# Nanobody changes at the interface with an ATP synthase subunit

The target was a bacterial ATP synthase F1 complex delta/epsilon subunit N-terminal domain-containing protein.

Target sequence: MFGNGKNDSKVESFQLKILSPDKKYFDGEAISVSATNQHGPFDVLAEHTNFFSLLSSGVMVVKTSGGDLPIPMKTGIIKVANHQVIAFVNI

Starting nanobody, numbered sequentially along the chain: QVQLVESGGGLVQPGGRLRLSCAASGFTSNDYIIQWYRQSPGTERELVAAIAIDDGLSDYGDSVKGRFTISRDNAKTTVYLEMNSLKPEDTATYYCSAFYEEKEYWGRGTQVTVSS

Here is the predicted structure of the unmutated complex.
């Protein structure tokens, strides 16, 4: 139903996995994830469009309701599709 | 069991081209990503290209962008790396790798040598 709703303050989240060959670094709900690619830093938020990218070395930052989680990495890829975000990284 | 088998490597002159193949078997769905890595002796592995099998989204490392093309043929369960304008710095062992069901799989590699 359309009308003057009071839902403009809600924080949306999405399912995120960050994996390496031997470890899960994150598996849960995230508000955002920040990373770097060849074009520079970028953020993934809820309601994001499909996206696939190799990652530059740096620190991924996962923002959660409980705080920020920094994950240093050397190489990796990120795929954003179908309401899921998954990253495969090497530390 | 998941298996990845690379082929198509060889010796080529600078400016030449090669097409690498990664034959993939043992996957029960298209929910996986194929990656090409390369490594020269004494260096760390470099991720040069990746493709998501389910939708064909792909990306490239800066060192090969514009020269290499990754593609898939899901009917043959094979991923290709077409390498053009090859340079001596492209000399390496090339490995096909997959992330599938939270595990990583590797082929044995194929040698590419770019030399006069």
């Amino acid at each position: 139903m359309f009308g003057n709703g009071k839902n403009d303050s809600k924080v949306e989240s999405f399912q995120l996995k960050i994996l390496s060959p031997d470890k899960k670094y994150f598996d849960g709900e995230a508000i955002s994830v920040s990373a770097t690619n060849q074009h520079g830093p970028f953020d993934v938020l809820a309601e994001h469009t499909n996206f696939f990218s190799l990652l530059s070395s740096g620190v991924m930052v996962v923002k959660t309701s409980g705080g920020d989680l920094p994950i240093p990495m050397k190489t990796g890829i990120i795929k954003v599709a179908n309401h899921q975000v998954i990253a495969f990284v090497n530390i | 069991q998941v298996q990845l088998v690379e082929s198509g490597g060889g010796l080529v002159q600078p400016g030449g081209r090669l097409r690498l193949s990664c034959a993939a078997s043992g996957f029960t769905s298209n929910d996986y990503i194929i990656q090409w890595y390369r490594q020269s002796p004494g260096t760390e592995r470099e991720l040069v290209a990746a493709i998501a099998i389910d939708d064909g989204l792909s990306d490239y490392g800066d060192s090969v962008k514009g020269r290499f093309t990754i593609s898939r043929d899901n009917a043959k369960t094979t991923v290709y790396l077409e390498m053009n304008s090859l340079k001596p710095e492209d000399t390496a062992t090339y490995y096909c790798s997959a992330f599938y069901e939270e595990k990583e799989y590797w082929g044995r590699g194929t040698q590419v040598t770019v030399s006069s």

All structures and binding changes came from a computational model judging predicted interfaces, and none was measured.

## CDR contacts with the target's strands and lysines

Trial 1. Put simply, A52I+E102I made the predicted grip on the target much weaker. In CDR2, I52 kept alanine's contacts with target F52 and K79, but binder D54 and D55 lost their salt bridges to K79. In CDR3, I102 still lay against target L19 but could not replace glutamate's salt bridges to K17 and K24. Either change could have been responsible, and the starting design remained the parent sequence.

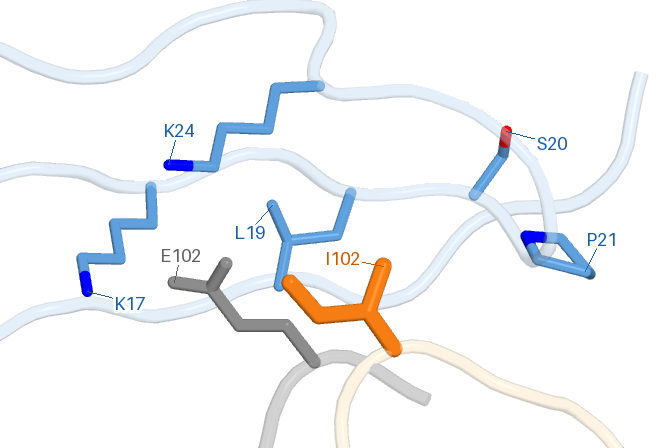
E102I is shown near target K17, L19 and K24, with the old side chain gray, the new one orange and target residues blue. In every panel, a dashed line is a polar contact in that particular model; the text goes by what most predictions agree on, which may be fewer bonds.

Trial 2. Per the model, I33M+A52M probably impaired recognition of the target severely. In CDR1, M33 kept isoleucine's contacts with target F52, I77 and F88 but lost K79, while M52 touched the same residues as alanine. Binder E102 also left target L19. The longer, flexible methionines reached no new partners and may have fitted this hydrophobic patch less snugly.

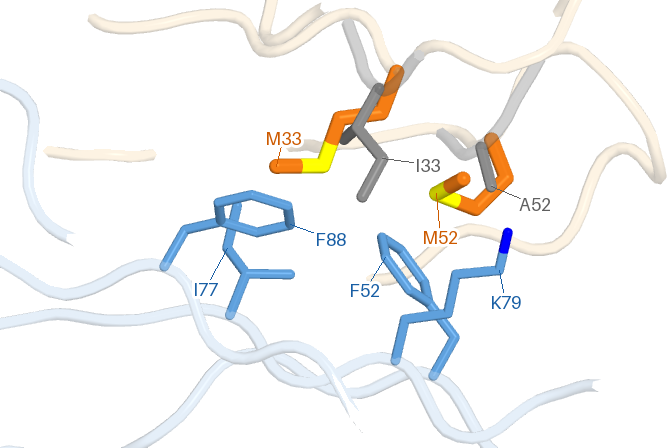
I33M+A52M is shown with target F52, I77, K79 and F88.

Trial 3. The variant modeled here was Q35E+E102D, and it appeared to impair binding greatly. E35 in CDR1 rested on target I77, as glutamine had. D102 kept its negative charge but, being a carbon shorter, lost the salt bridges to target K17 and K24 and only grazed L19 and K24.

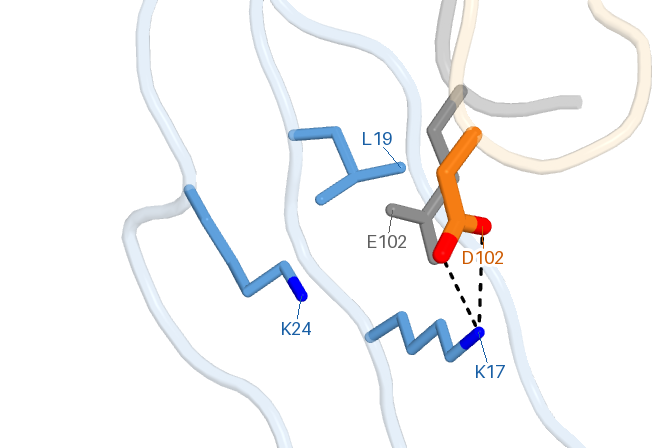
E102D is shown with target K17, L19 and K24.

Trial 4. In the D54E+E102Y variant, predicted binding was weaker than in the parent sequence. E54 in CDR2 scarcely reached target K79, with which aspartate had formed a salt bridge. Y102 lay against target K17, L19 and I86, trading charge pairing for ring packing, which apparently did not make up for the lost bridges.

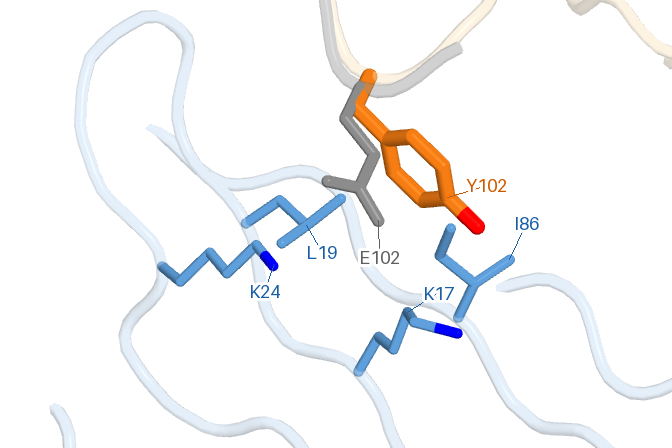
E102Y is shown with target K17, L19, K24 and I86.

## CDR2 and its neighbors around target F52 and K79

Trial 5. With A52V+D55E made in the binder, computed binding went down. V52 kept the contacts with target F52 and K79, and E55 kept the salt bridge to K79, but binder D54 lost its own. The branched valine may have crowded the loop, although the longer acid could also have displaced its neighbor.

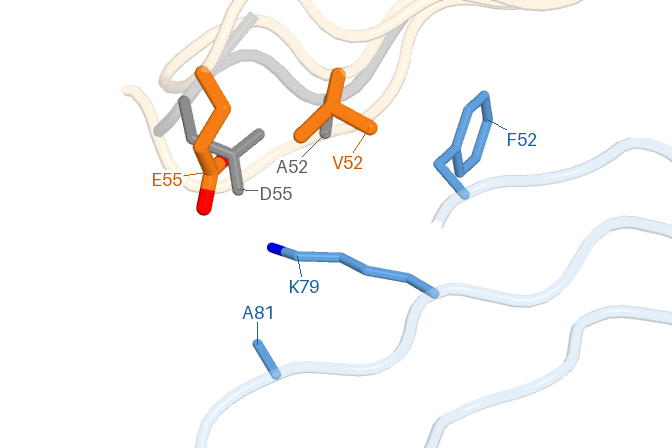
A52V+D55E is shown with target F52, K79 and A81.

Trial 6. When we introduced A52L+S58A, we saw looser predicted binding. L52 reached nothing beyond target F52 and K79, and CDR2 position 58 only brushed F52 as either serine or alanine. Binder D54 and D55 both lost their salt bridges to target K79, while binder D31 gained one. Extra bulk at position 52 again seemed to rearrange the loop without adding partners.

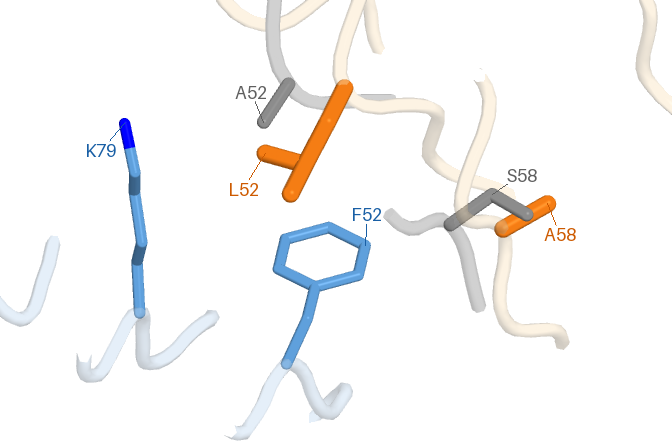
A52L+S58A is shown with target F52 and K79.

Trial 7. In short, Q35E+D55E left the binder predicted to stick about as before. E35 stayed on target I77. E55 bridged to target K79, lay against A81 and hydrogen-bonded to N82. Binder D31 replaced D54 as a partner of target K79, and binder A52 lost touch with that lysine. This tolerance cast suspicion on E102D in trial 3 and A52V in trial 5. The parent sequence was kept.

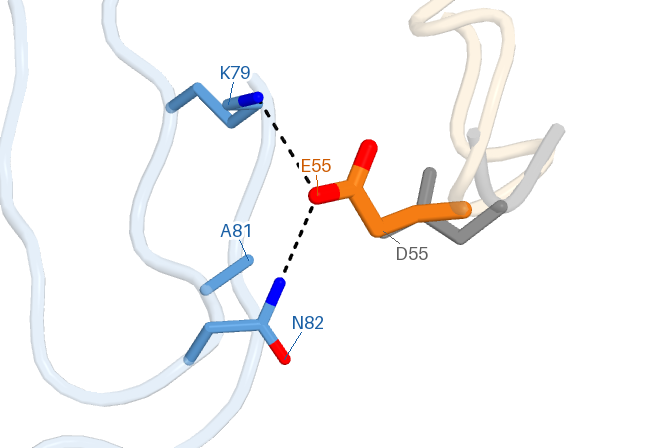
D55E is shown with target K79, A81 and N82.

Trial 8. According to the model, L57F+F99Y probably left recognition intact. F57 in CDR2 kept leucine's contact with target F52 and added N50, while Y99 in CDR3 sat on target F88 as phenylalanine had. Both sites seemed to have room for a larger side chain but little use for it, so neither change was kept.

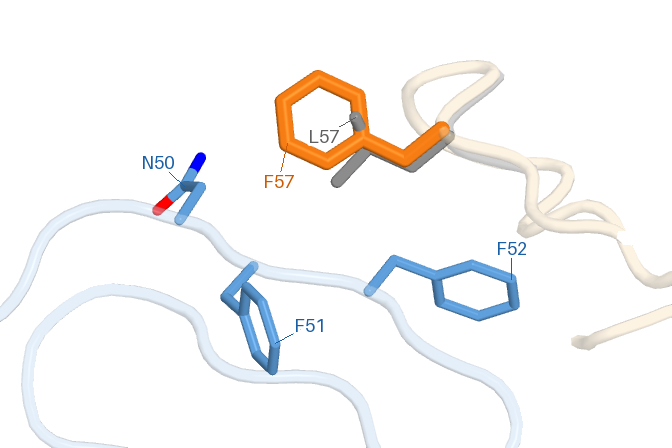
L57F is shown with target N50, F51 and F52.

## The strand at target L54 and the edges of the site

Trial 9. Here we modeled D59G+E102F, which appeared to damage binding badly. In the parent sequence, CDR2 residue D59 lay along target F52, S53 and L54 and hydrogen-bonded to the L54 backbone. Glycine had no side chain to offer there, and F102 could form no salt bridges. The model could not place this variant reliably, so its contacts were unknown.

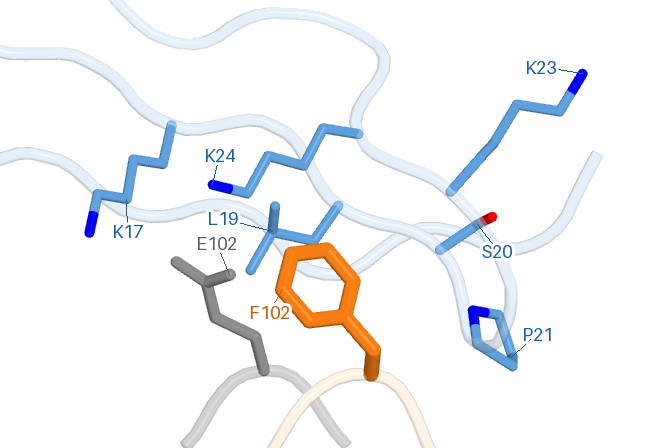
E102F is shown with target K17, L19, P21 and K24.

Trial 10. For D55Y+E102A, the modeled association was stronger than in the parent sequence. Y55 gave up the salt bridge to target K79 but lay against A81 and N82, hydrogen-bonding to N82. A102 made no lasting contact, so the bridges to target K17 and K24 were evidently dispensable, and their loss alone could not explain earlier results. Binder L47 gained target T75 and binder L57 gained N50, while binder E44 lost its bridge to target K74. This variant became the parent sequence.

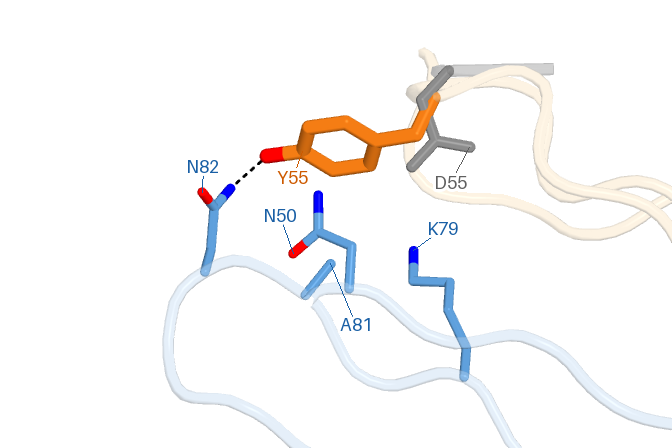
D55Y is shown with target N50, K79, A81 and N82.

Trial 11. Making A52I+S58A in this binder sent predicted binding sharply down. Binder A52 had nestled against target F52 and K79, while S58 hardly touched F52. No dependable binding arrangement emerged for the variant. Crowding at position 52 fitted every enlargement tried there, though none was tested alone.

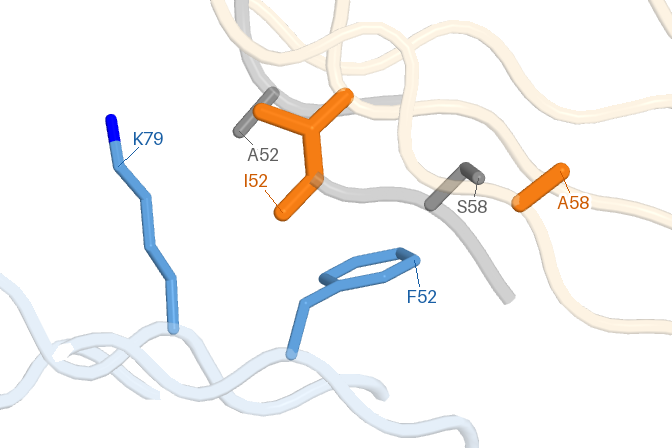
A52I+S58A is shown with target F52 and K79.

## CDR3 near target P21 and F88

Trial 12. On introducing F99M+E104Q, we saw tighter computed binding. M99 stayed on target F88 but dropped the contact that phenylalanine had with L19 in the parent sequence. Q104, also in CDR3, only skimmed target P21 and I91, whereas glutamate had rested on P21. The contacts did not explain the gain, though removing a charge beside nonpolar residues may have helped. Both changes were carried forward.

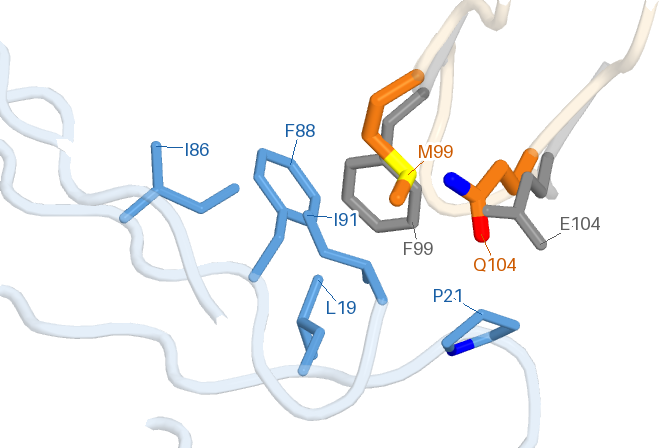
F99M+E104Q is shown with target L19, P21, F88 and I91.

Trial 13. Simply put, Y55D+M99F left the predicted hold on the target much as it was. D55 regained the salt bridge to target K79 but gave up tyrosine's contacts with N50, A81 and N82. F99 spread from target F88 onto L19, S20, P21 and I91. Since both changes restored starting residues, the earlier gains may have owed much to E102A and E104Q, unless the reversals offset each other. The parent sequence kept Y55 and M99.

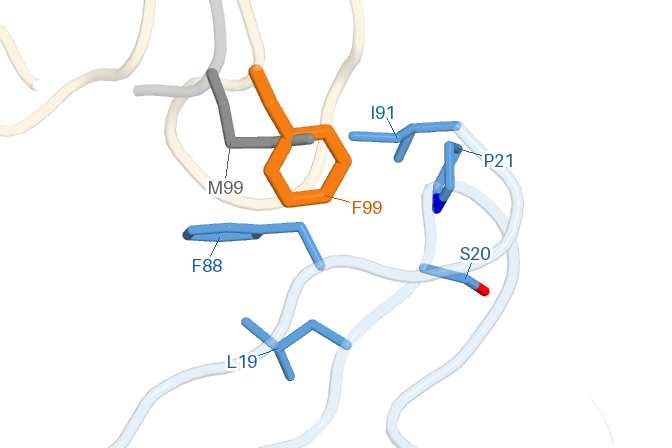
M99F is shown with target L19, S20, P21, F88 and I91.

## CDR2 and CDR3 across the target's sheet

Trial 14. By the model's account, A50Q+D59R probably impaired recognition heavily. In CDR2, A50 had sat against target F52, and D59 had held the L54 backbone. Glutamine brought a larger polar group to a hydrophobic spot, and arginine replaced a short hydrogen-bond acceptor with a long, positive donor. Either might have disrupted docking, but the predicted complex was too uncertain to tell.

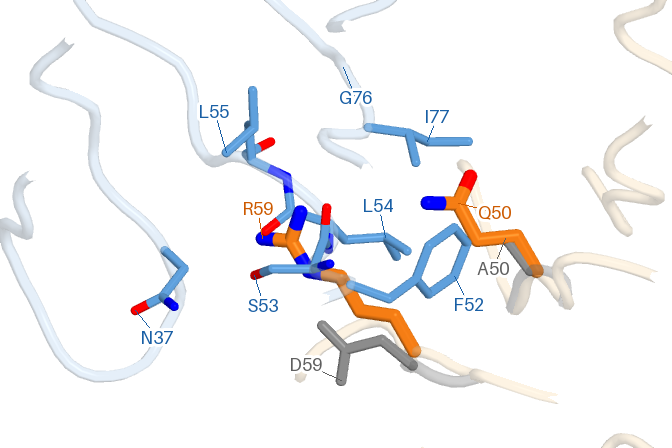
A50Q+D59R is overlaid on the parent sequence's pose, with target F52, S53, L54 and I77.

Trial 15. The case modeled next was Y55E+A102I, and it appeared to enhance binding. E55 kept tyrosine's contacts with target K79 and A81 and its hydrogen bond to N82, lost N50, and took over the K79 salt bridge from binder D54. Like alanine, I102 touched the target only lightly, now at S20, P21 and K23. However, binder M99 gained target S20 and P21, and binder Q104 settled onto I91, suggesting a better seated CDR3.

The pair became part of the parent sequence. Its success also pointed to A52I as the likelier problem in trial 1, although the surrounding sequence differed.

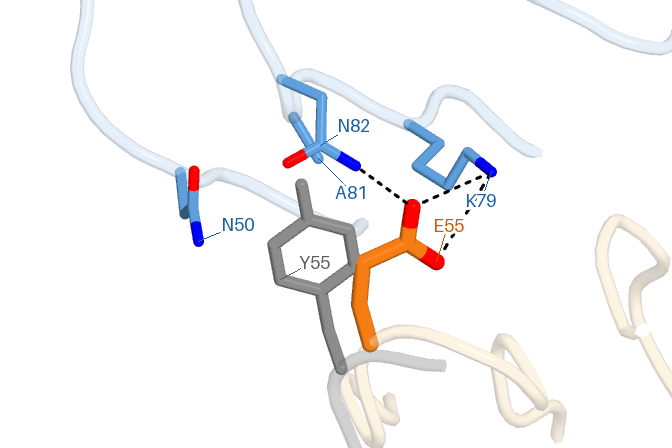
Y55E is shown with target N50, K79, A81 and N82.

Trial 16. In the A50I+Q104D variant, predicted binding was far weaker than in the parent sequence. I50 reached beyond target F52 to L54 and I77, yet binder D59 lost F52, binder M99 lost S20, and framework residue Y37 lost target I91. D104 gave up target I91 and only grazed P21. The isoleucine may have wedged the surfaces apart, and the acid may have suited its nonpolar neighbors poorly.

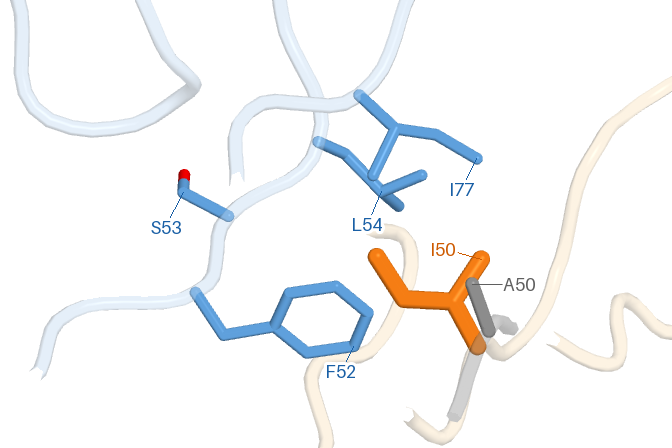
A50I is shown with target F52, S53, L54 and I77.

Trial 17. When D59Y+I102M was made, computed binding fell steeply. Tyrosine put a bulky ring where aspartate had fitted against target F52, S53 and L54, and methionine replaced a residue with only glancing contacts. The model found no trustworthy placement. Position 59 seemed the likelier cause, as its earlier replacements had ended the same way.

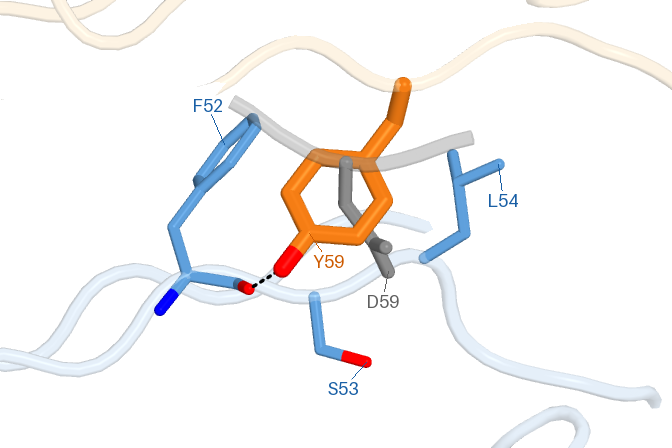
D59Y is shown with target F52, S53 and L54.

Trial 18. Introducing I51P+I102L gave much looser predicted binding, with no reliable docked structure. Binder I51 in CDR2 had only brushed target F52, and I102 had been similarly peripheral, so direct contacts explained little. Proline lacks a backbone NH and restricts the chain, so it may have distorted the segment carrying binder A50 and A52.

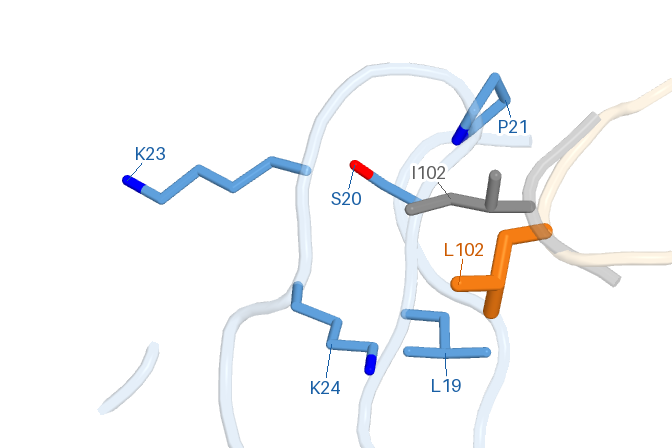
I102L is overlaid on the parent sequence's pose, with target S20, P21 and K23.

Trial 19. Put plainly, I33M+D59S made the binder stick less tightly in the prediction. M33 kept target F52 and F88 but exchanged I77 for K79. S59 preserved the hydrogen bond to the target L54 backbone, though it no longer packed against that residue. Binder M99 also lost target S20 and P21. The surviving hydrogen bond may explain why this loss was milder than with the other replacements at position 59.

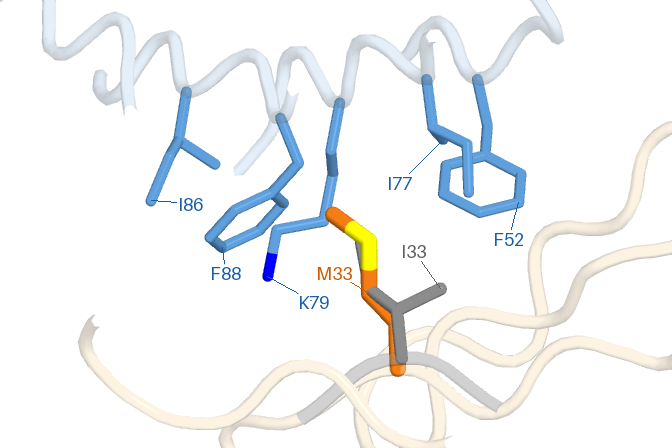
I33M is shown with target F52, I77, K79 and F88.

## The resulting interface

The best design came from trial 15 and differed from the start by D55E+F99M+E102I+E104Q. It was predicted to bind far better, with a confidently modeled interface.

Final sequence: QVQLVESGGGLVQPGGRLRLSCAASGFTSNDYIIQWYRQSPGTERELVAAIAIDEGLSDYGDSVKGRFTISRDNAKTTVYLEMNSLKPEDTATYYCSAMYEIKQYWGRGTQVTVSS

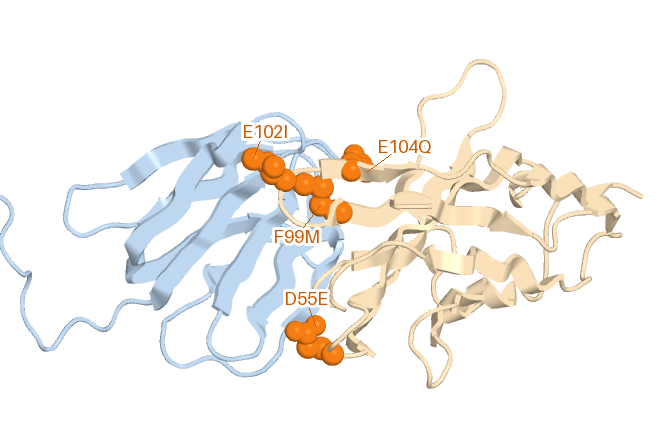
The whole final complex is shown with the target pale blue, the binder pale orange and side chains that differ from the start as orange spheres.

Because changes came in pairs, preferences at single positions remained inferences. The predictions favored covering the target's hydrophobic strand residues F52, L54, I77 and F88 with binder I33, L47 and L57, supported by Q35 and by small alanines at 50 and 52. They favored a short hydrogen-bonding side chain at binder position 59, preferably aspartate, to meet the target L54 backbone. At binder position 55, glutamate combined a salt bridge to target K79 with a hydrogen bond to N82.

In CDR3, the predictions favored methionine or phenylalanine at 99 against target F88, and uncharged residues at 102 and 104, with binder Q104 and Y37 meeting target I91. Salt bridges to target K17 and K24 were not needed. The changes to avoid, as modeled, were larger side chains at binder positions 50 and 52, methionine at 33, proline at 51, glycine or bulky residues at 59, and aspartate at 102 or 104.